# Designing a minibinder against a tyrosine-type recombinase/integrase

The target is a tyrosine-type recombinase/integrase from Roseimicrobium sp. ORNL1; the sequence used may be one domain of it.

Target sequence: MVAYTRENTINRRCAASGDFVEFMGLSGLGNGEVAELKVRDVDLARGKIWVRRQKTDTGFHIPIFPRLRPLVERLVRAQRSDPNAKLVPISEAKHALDSACKALQFPHFTQRSLRRMFITDALEKGIDVKTIAEWQGHRDGGKLILETYSHVRRPHHDRMAELLA

Starting binder, 75 residues: MIKFNAKHRRQFKRPARRMLAAVEDLPGPGAYRVEDRGQAFLRLLDSGADDPETQEKLREAFIEFLSAVVALAEQ

Structure prediction before any mutation:
Amino acid sequence: MVAYTRENTINRRCAASGDFVEFMGLSGLGNGEVAELKVRDVDLARGKIWVRRQKTDTGFHIPIFPRLRPLVERLVRAQRSDPNAKLVPISEAKHALDSACKALQFPHFTQRSLRRMFITDALEKGIDVKTIAEWQGHRDGGKLILETYSHVRRPHHDRMAELLA
Amino acid sequence: MIKFNAKHRRQFKRPARRMLAAVEDLPGPGAYRVEDRGQAFLRLLDSGADDPETQEKLREAFIEFLSAVVALAEQ
């Protein structure tokens, strides 16, 4: 067996910028939300993360999605379960993301692009718009969700119209 | 992110192959991670399948490849 497997490389230390980008993509949270997460905001037993809204005492919960859970567990361990430690120990990954897109010569990708990918995945799995909006903290009044919904659901909308025949 | 349509698949394949060539002989787990994630992404791009399950795998593989590249650039 090769010493470098997917599971093997997952357990190796990863630079915080890579973890930040992956967290945003797998959770649907934005830069400011991920930057504010602390270890104490993670409840592994209940499978929930408390997401604080704009440095206030208010916020919303998201589930620890199965695809996100390995990263969350690793981050909590990396911070030695210190409840006051930042979950991802940097404040943003915008420059790193921009640099990576430039190095790859990819179309420019941003946190909005990652958020749209999350919403697309959820919609294609049949998750309702209200649930997705709650997981997004009702950000921008749900505008991005509805824009994405129209694109993803066009064939469904056509089929539903037949029900009014 | 949007759907990986035929135009997007062409836009991403060449740069991904270029990155894999650039890391091919670099030592260390960061370079290995980029190679592993990049090959997984390319395999899905080459498949041509357009069903929702494949699109989800493409988006996840893209995020993981991008994360690995970001991490390598920060070392």
């Amino acid at each position: 067996m090769v010493a470098y497997t997917r599971e093997n490389t997952i357990n190796r230390r990863c630079a915080a910028s890579g973890d930040f980008v992956e967290f945003m993509g797998l959770s649907g949270l934005g830069n400011g939300e991920v930057a504010e997460l602390k270890v104490r905001d993670v409840d592994l037993a209940r499978g929930k993360i408390w997401v604080r809204r704009q440095k206030t005492d208010t916020g919303f919960h998201i589930p620890i999605f199965p695809r996100l859970r390995p990263l969350v567990e690793r981050l909590v361990r990396a911070q030695r379960s210190d409840p006051n430690a930042k979950l991802v120990p940097i404040s943003e990954a915008k420059h790193a993301l921009d640099s990576a897109c430039k190095a790859l010569q990819f179309p420019h990708f941003t946190q909005r692009s990652l958020r749209r990918m999350f919403i697309t995945d959820a919609l294609e799995k049949g998750i309702d718009v209200k649930t997705i909006a709650e997981w997004q903290g009702h950000r921008d009044g749900g505008k991005l969700i509805l824009e994405t919904y129209s694109h993803v659901r066009r064939p469904h909308h056509d089929r539903m119209a037949e029900l009014l025949a | 992110m949007i759907k990986f349509n035929a135009k997007h698949r062409r836009q991403f394949k060449r740069p991904a192959r270029r990155m894999l060539a650039a890391v091919e002989d670099l030592p260390g787990p960061g370079a290995y991670r980029v190679e592993d994630r990049g090959q997984a992404f390319l395999r899905l791009l080459d498949s041509g399948a357009d069903d929702p399950e494949t699109q989800e795998k493409l988006r996840e593989a893209f995020i993981e490849f991008l994360s690995a590249v970001v991490a390598l650039a920060e070392q």

The structures and the effect of every sequence change were inferred from a structure prediction model's view of the interface; nothing was measured.

## The aromatic contact and the edge of helix 2

The first candidate carried one mutation, phenylalanine 62 to tryptophan. Phe62, on the binder's third helix, lay against the target's Phe106, Phe109 and Met117, a greasy and largely aromatic surface. The modelled interface deteriorated greatly. The model settled on no reliable placement for Trp62, so its contacts cannot be read. Tryptophan is also aromatic, so its greater size is the likelier problem.

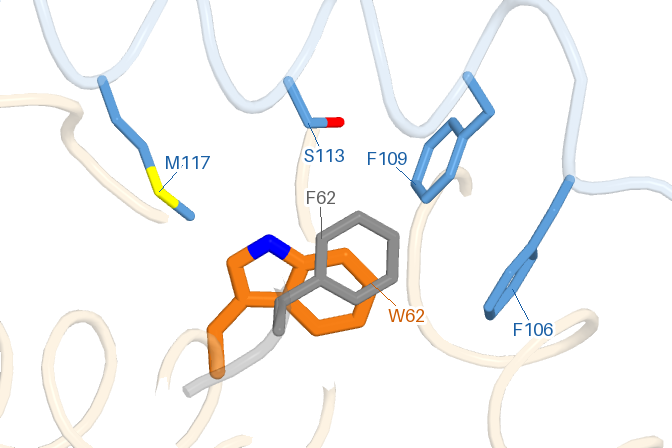
Phenylalanine 62 to tryptophan, with the old side chain in gray, the new one in orange and the target's Phe106, Phe109, Ser113 and Met117 in blue. Dashes in these pictures mark polar contacts in a single prediction; a bond that most other predictions lack is treated as absent in the text.

The next candidate paired arginine 37 to aspartate with isoleucine 63 to valine. Arg37, on helix 2, rested against the target's Arg6 despite their like charges, and hydrogen-bonded to Thr9. Ile63, on helix 3, touched the target's Glu22 and Gly25. The calculation strongly disfavored the pair. Again no dependable placement emerged, and neither mutation can be singled out. An aspartate might have been expected to suit Arg6, so simple charge matching does not explain the result.

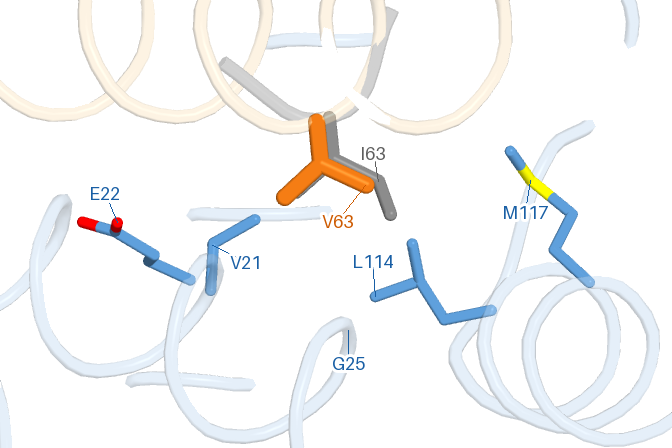
Isoleucine 63 to valine, shown with the target's Val21, Glu22, Gly25, Leu114 and Met117.

## The far end of helix 3

Valine 70 to histidine came next. Val70 sat close to the target's Ser17, Gly18, Val21 and Ala96, a surface of small and mostly nonpolar side chains. With histidine there, the predicted interface was much worse, and the model gave no trustworthy position for the new ring. A likely reason is that histidine is both larger and more polar than the valine it replaced.

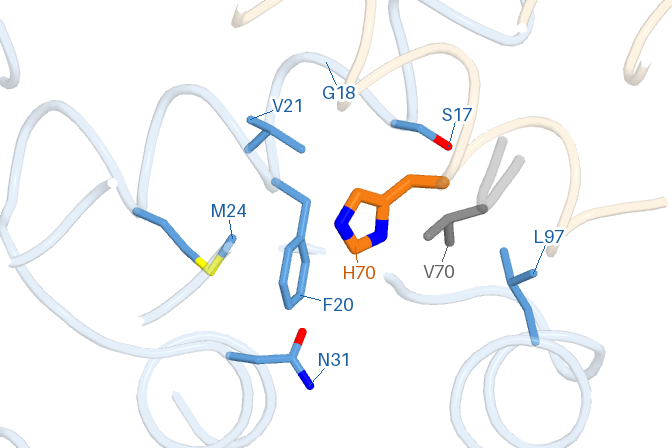
Valine 70 to histidine, shown with the target's Ser17, Gly18, Phe20, Val21, Met24, Asn31 and Leu97.

The same position was then changed from valine 70 to glutamate, still in the starting design. This, too, was heavily disfavored by the calculation, with no reliable new contacts to describe. A negative charge probably gains little beside Val21 and Ala96, and glutamate is also bulkier than valine.

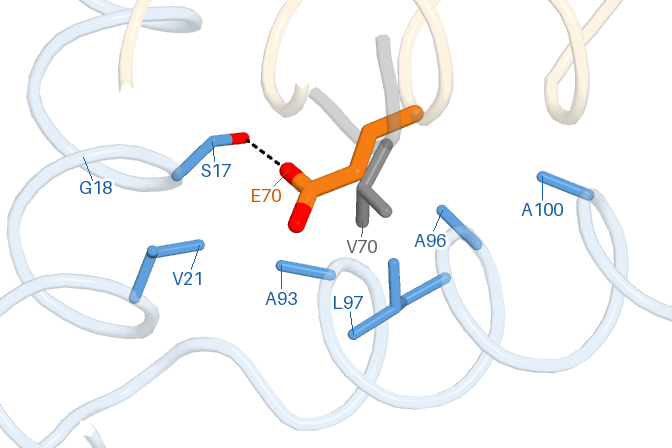
Valine 70 to glutamate, shown with the target's Ser17, Gly18, Val21, Ala93, Ala96, Leu97 and Ala100.

One residue along, alanine 71 to leucine was the mutation. Ala71 made only slight contact with the target's Cys14, Ala15 and Gly18. The modelled interface deteriorated sharply, and the position of Leu71 was left uncertain. Leucine is nonpolar like alanine, which points to its added bulk as the probable cost.

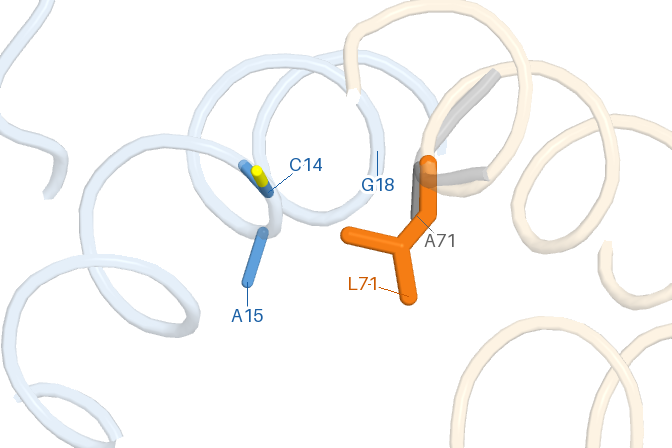
Alanine 71 to leucine, shown with the target's Cys14, Ala15 and Gly18.

Another candidate joined valine 70 to phenylalanine with glutamate 74 to alanine. Val70 had the contacts already described, while Glu74, a helical turn further on, touched the target's Ser17. Together the two were strongly disfavored, without a placement firm enough to interpret. Phenylalanine is nonpolar but much larger than valine, so crowding is a plausible cause; the loss of Glu74 may also have contributed.

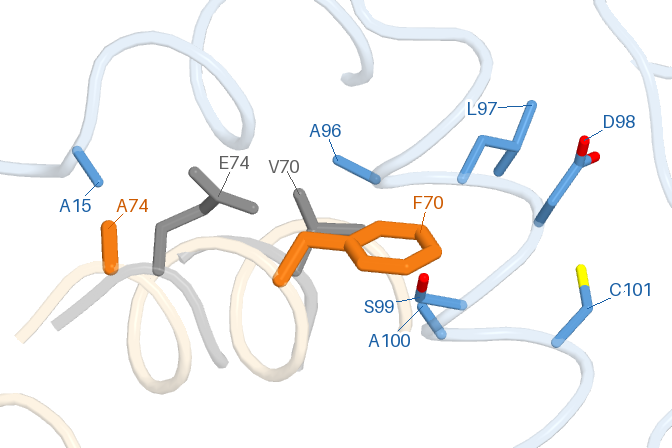
Valine 70 to phenylalanine and glutamate 74 to alanine, laid onto the earlier design's pose, with the target's Ala15, Ala96, Leu97, Asp98, Ser99, Ala100 and Cys101.

## The polar positions of helix 3

The following candidate combined glutamate 35 to aspartate with serine 67 to alanine. Glu35, on helix 2, had no steady contact with the target. Ser67 faced the target's Gly18 and Glu22, hydrogen-bonding to the backbone of the first and to the second. The modelled interface improved, and this became the best design so far, carrying Asp35 and Ala67 forward. Ala67 kept its contact with Gly18 and Glu22 but gave up both hydrogen bonds. Elsewhere, the binder's Tyr32 now touched Thr5 and hydrogen-bonded to the backbone of Arg6. The contacts do not show which mutation helped; one possibility is that the small, nonpolar alanine suits this close approach to Gly18.

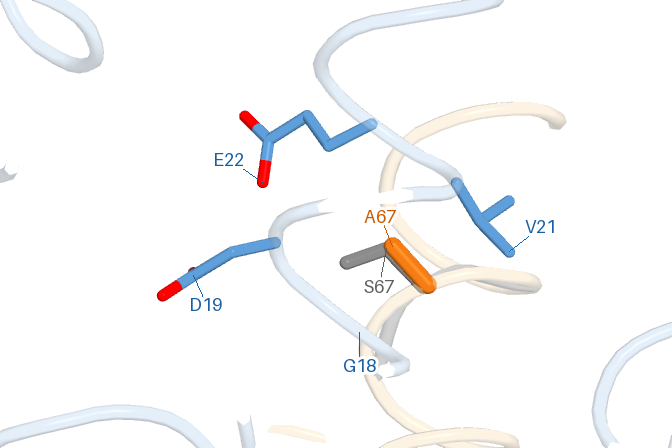
Serine 67 to alanine, shown with the target's Gly18, Asp19, Val21 and Glu22.

In that new background, arginine 59 was changed to methionine. Arg59 rested on the target's Met117 and Thr120 and formed salt bridges with Asp121 and Glu124. The calculation disfavored the change by a wide margin. Met59 still touched Met117 and Asp121, and the binder's Lys3 picked up a salt bridge with Glu124, but that did not make up the difference. The likely reason is the loss of a positive charge facing two acids.

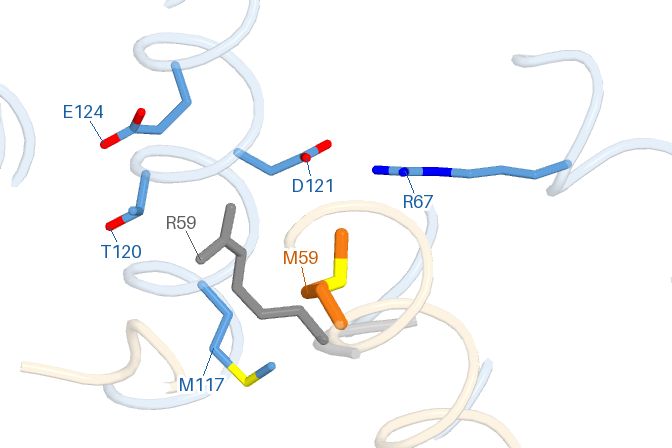
Arginine 59 to methionine, shown with the target's Arg67, Met117, Thr120, Asp121 and Glu124.

Glutamate 56 to serine was tested next, at the start of the same helix. Glu56 formed a salt bridge with the target's Lys125. Here the modelled interface improved, and Ser56 joined Asp35 and Ala67 in the best design so far. Serine hydrogen-bonded to both Asp121 and Lys125. A small, neutral polar residue probably sits more easily between an acid and a base than a glutamate does, since the glutamate would share its charge with Asp121.

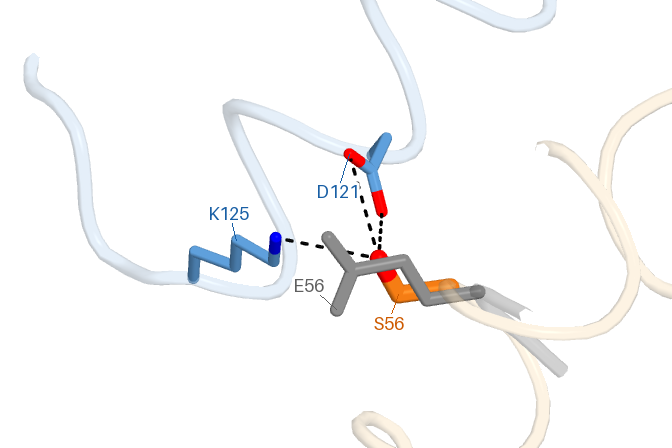
Glutamate 56 to serine, shown with the target's Asp121 and Lys125.

## The small residue at 71 and the basic residue at 59

Building on the Ser56 design, the next candidate changed alanine 71 to lysine. Ala71 still had only a light touch on Cys14 and Gly18. The result was a far worse predicted interface. Lys71 did form salt bridges with the target's Asp19 and Glu22, but it also came near the like-charged Arg74. Meanwhile the binder's Pro29 lost its contact with Tyr4, and its Asp36 lost a salt bridge with Arg6. The long side chain was probably too large for this close contact, whatever its charge gained.

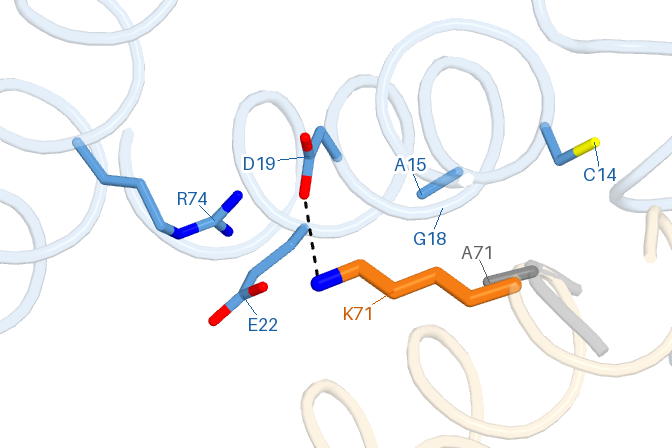
Alanine 71 to lysine, shown with the target's Cys14, Ala15, Gly18, Asp19, Glu22 and Arg74.

Methionine 19 to isoleucine and arginine 59 to glutamate were then combined. Met19, on helix 1, touched the target's Leu104; Arg59 held its salt bridges with Asp121 and Glu124. The calculation strongly disfavored the double mutant. Ile19 kept the contact with Leu104, whereas Glu59 lost both salt bridges and was left near the like-charged Asp121. That repulsion is a likely contributor, though the pair was not separated.

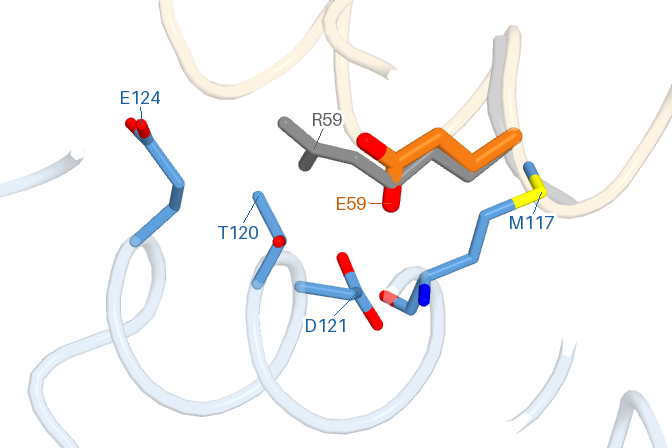
Arginine 59 to glutamate, shown with the target's Met117, Thr120, Asp121 and Glu124.

A further pair was tyrosine 32 to arginine with arginine 59 to serine. Tyr32, on helix 2, lay against the target's Arg6, and Arg59 was placed as before. The modelled interface deteriorated greatly. Arg32 found no steady contact, perhaps because it shares Arg6's charge, and Ser59 only grazed Met117, too short and neutral to replace the salt bridges. Either change could have done the damage.

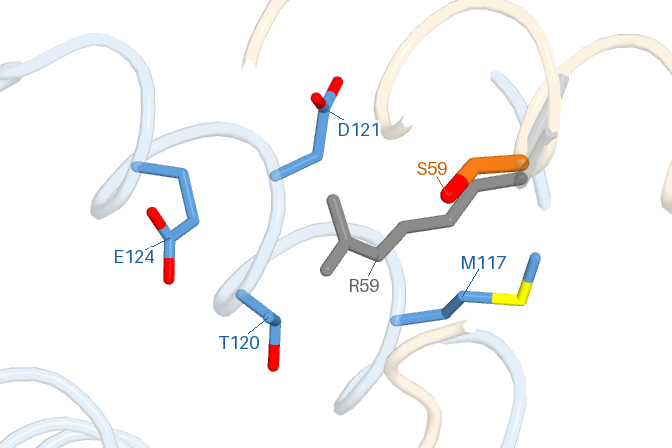
Arginine 59 to serine, shown with the target's Met117, Thr120, Asp121 and Glu124.

Arginine 59 to methionine returned, this time alongside phenylalanine 62 to arginine. Phe62 still bridged Phe106, Phe109 and Met117. This combination was also far worse by the calculation. Met59 touched Met117, Thr120 and Asp121 without a salt bridge, and Arg62 kept only Phe109. The pair moved positive charge away from the acids and onto an aromatic surface, a likely double cost, though the shares are unknown.

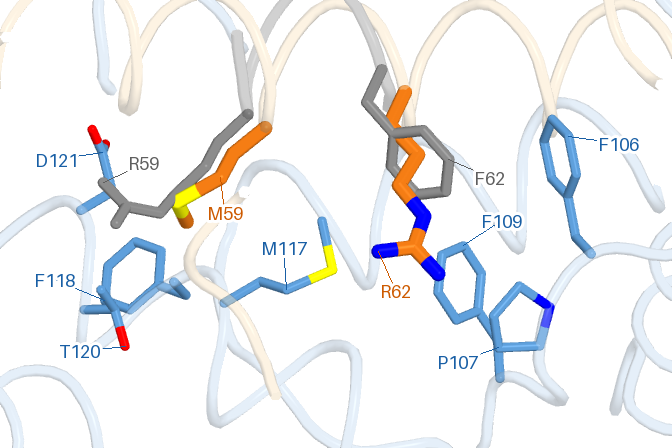
Arginine 59 to methionine and phenylalanine 62 to arginine, shown with the target's Phe106, Pro107, Phe109, Met117, Phe118, Thr120 and Asp121.

## Helix 2 and the end of helix 3

The next mutation was phenylalanine 41 to tyrosine, on helix 2, where Phe41 had no steady contact with the target. The calculation rated the result about the same, so the best design so far was kept. Tyr41 came just within reach of Phe106, while helix 1 lost some contacts with Phe106 and Pro107 and others formed at Leu104 and Ala100. A residue so peripheral would be expected to matter little.

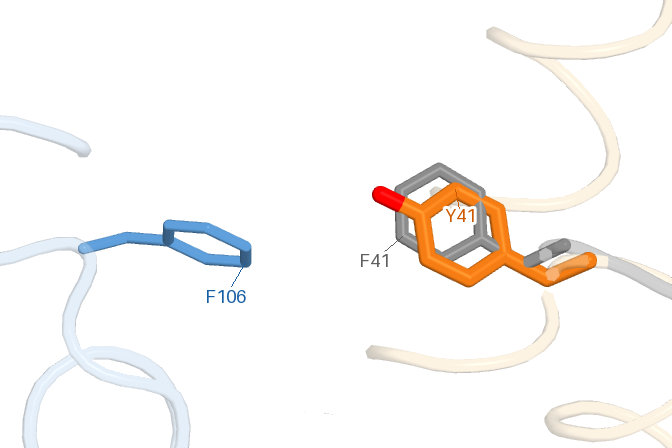
Phenylalanine 41 to tyrosine, shown with the target's Phe106.

Alanine 71 to aspartate was paired with glutamine 75 to aspartate. Ala71 made its usual light contact, and Gln75, at the chain's end, made none that lasted. The modelled interface deteriorated plainly, though less than with lysine at 71. Asp71 touched Cys14 and Ala15 and hydrogen-bonded to the backbone of Ala15; Asp75 stayed clear of the target. The new bond evidently did not compensate, and the larger, charged side chain at 71 is a possible cause.

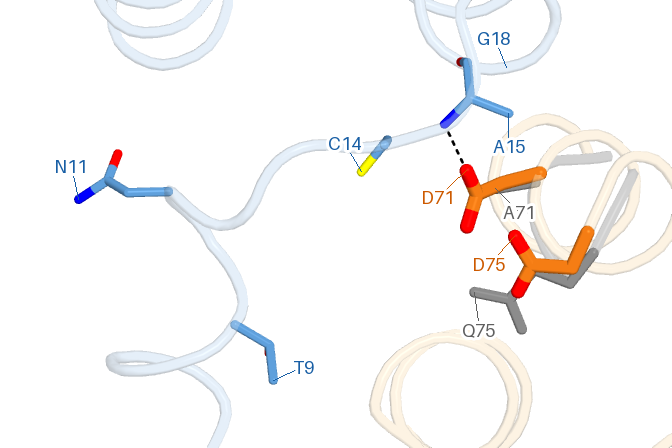
Alanine 71 to aspartate and glutamine 75 to aspartate, shown with the target's Thr9, Asn11, Cys14, Ala15 and Gly18.

Last came arginine 33 to lysine with alanine 71 to leucine. Arg33, on helix 2, just brushed the target's Thr9. The pair was strongly disfavored. Lys33 ended near the like-charged Arg74, Leu71 rested on Ala15, and the contacts of Pro29 with Tyr4 and Asp36 with Arg6 disappeared. Leucine 71 had fared just as poorly alone in the starting design, so its bulk is again a reasonable suspect.

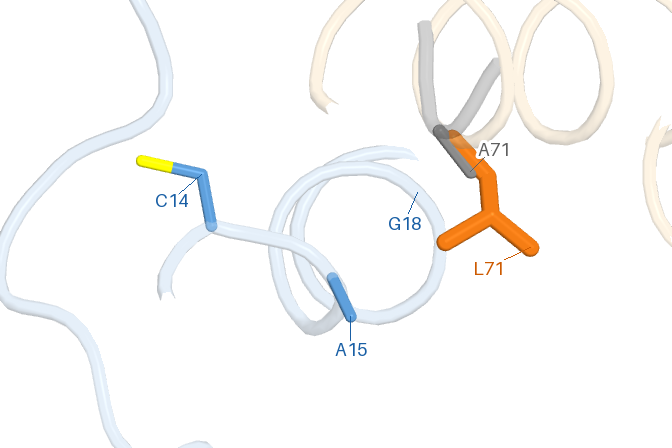
Alanine 71 to leucine, shown with the target's Cys14, Ala15 and Gly18.

## The complete interface

The overall best was therefore the design with Asp35, Ser56 and Ala67, whose interface was predicted to be far better than the starting one.

Final binder: MIKFNAKHRRQFKRPARRMLAAVEDLPGPGAYRVDDRGQAFLRLLDSGADDPETQSKLREAFIEFLAAVVALAEQ

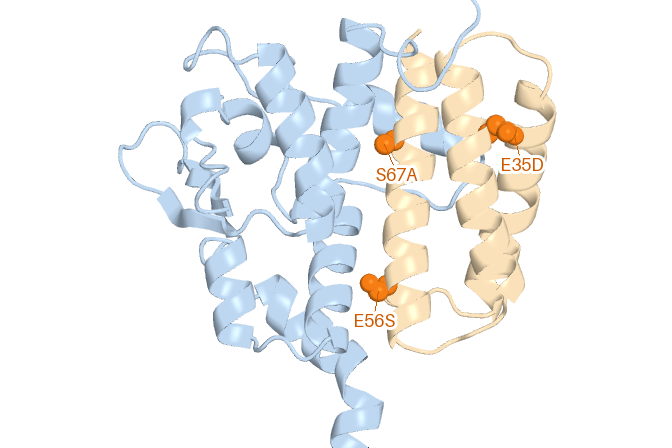
The whole final complex, with the target in pale blue, the binder in pale orange and the side chains that differ from the start as orange spheres.

## What this target wants from a binder

The predictions favor a third helix that carries most of the interface. Its center should be nonpolar: phenylalanine at 62 against Phe106, Phe109 and Met117, and valine at 70 against Val21 and Ala96. Tryptophan at 62, and histidine or glutamate at 70, were each strongly disfavored alone. Ile63 and Leu66 extend this surface towards Gly25, Leu26 and Leu97, though Ile63 was varied only in a pair and Leu66 never.

Where the target is acidic, at Asp121 and Glu124, the binder needs arginine at 59. Methionine there failed in the calculation by itself, and glutamate and serine failed in pairs. Beside it, between Asp121 and Lys125, a small neutral serine at 56 was preferred to glutamate.

Close to Cys14, Ala15 and Gly18, small is best. Alanine 71 should stay: leucine and lysine were each much worse alone, even though lysine gained salt bridges, and aspartate was worse in a pair. Alanine at 67 came with an improvement, but alongside Asp35, so its own share is unproven.

Helices 1 and 2 supply supporting contacts: Phe12 and Pro15 at Phe106, Met19 at Leu104, and Asp36 with Arg6. These were tested little or not at all, so keeping them is the cautious choice. The general lesson is to avoid bulk where the helix runs close to the target, and not to assume that a new salt bridge or hydrogen bond will pay for it.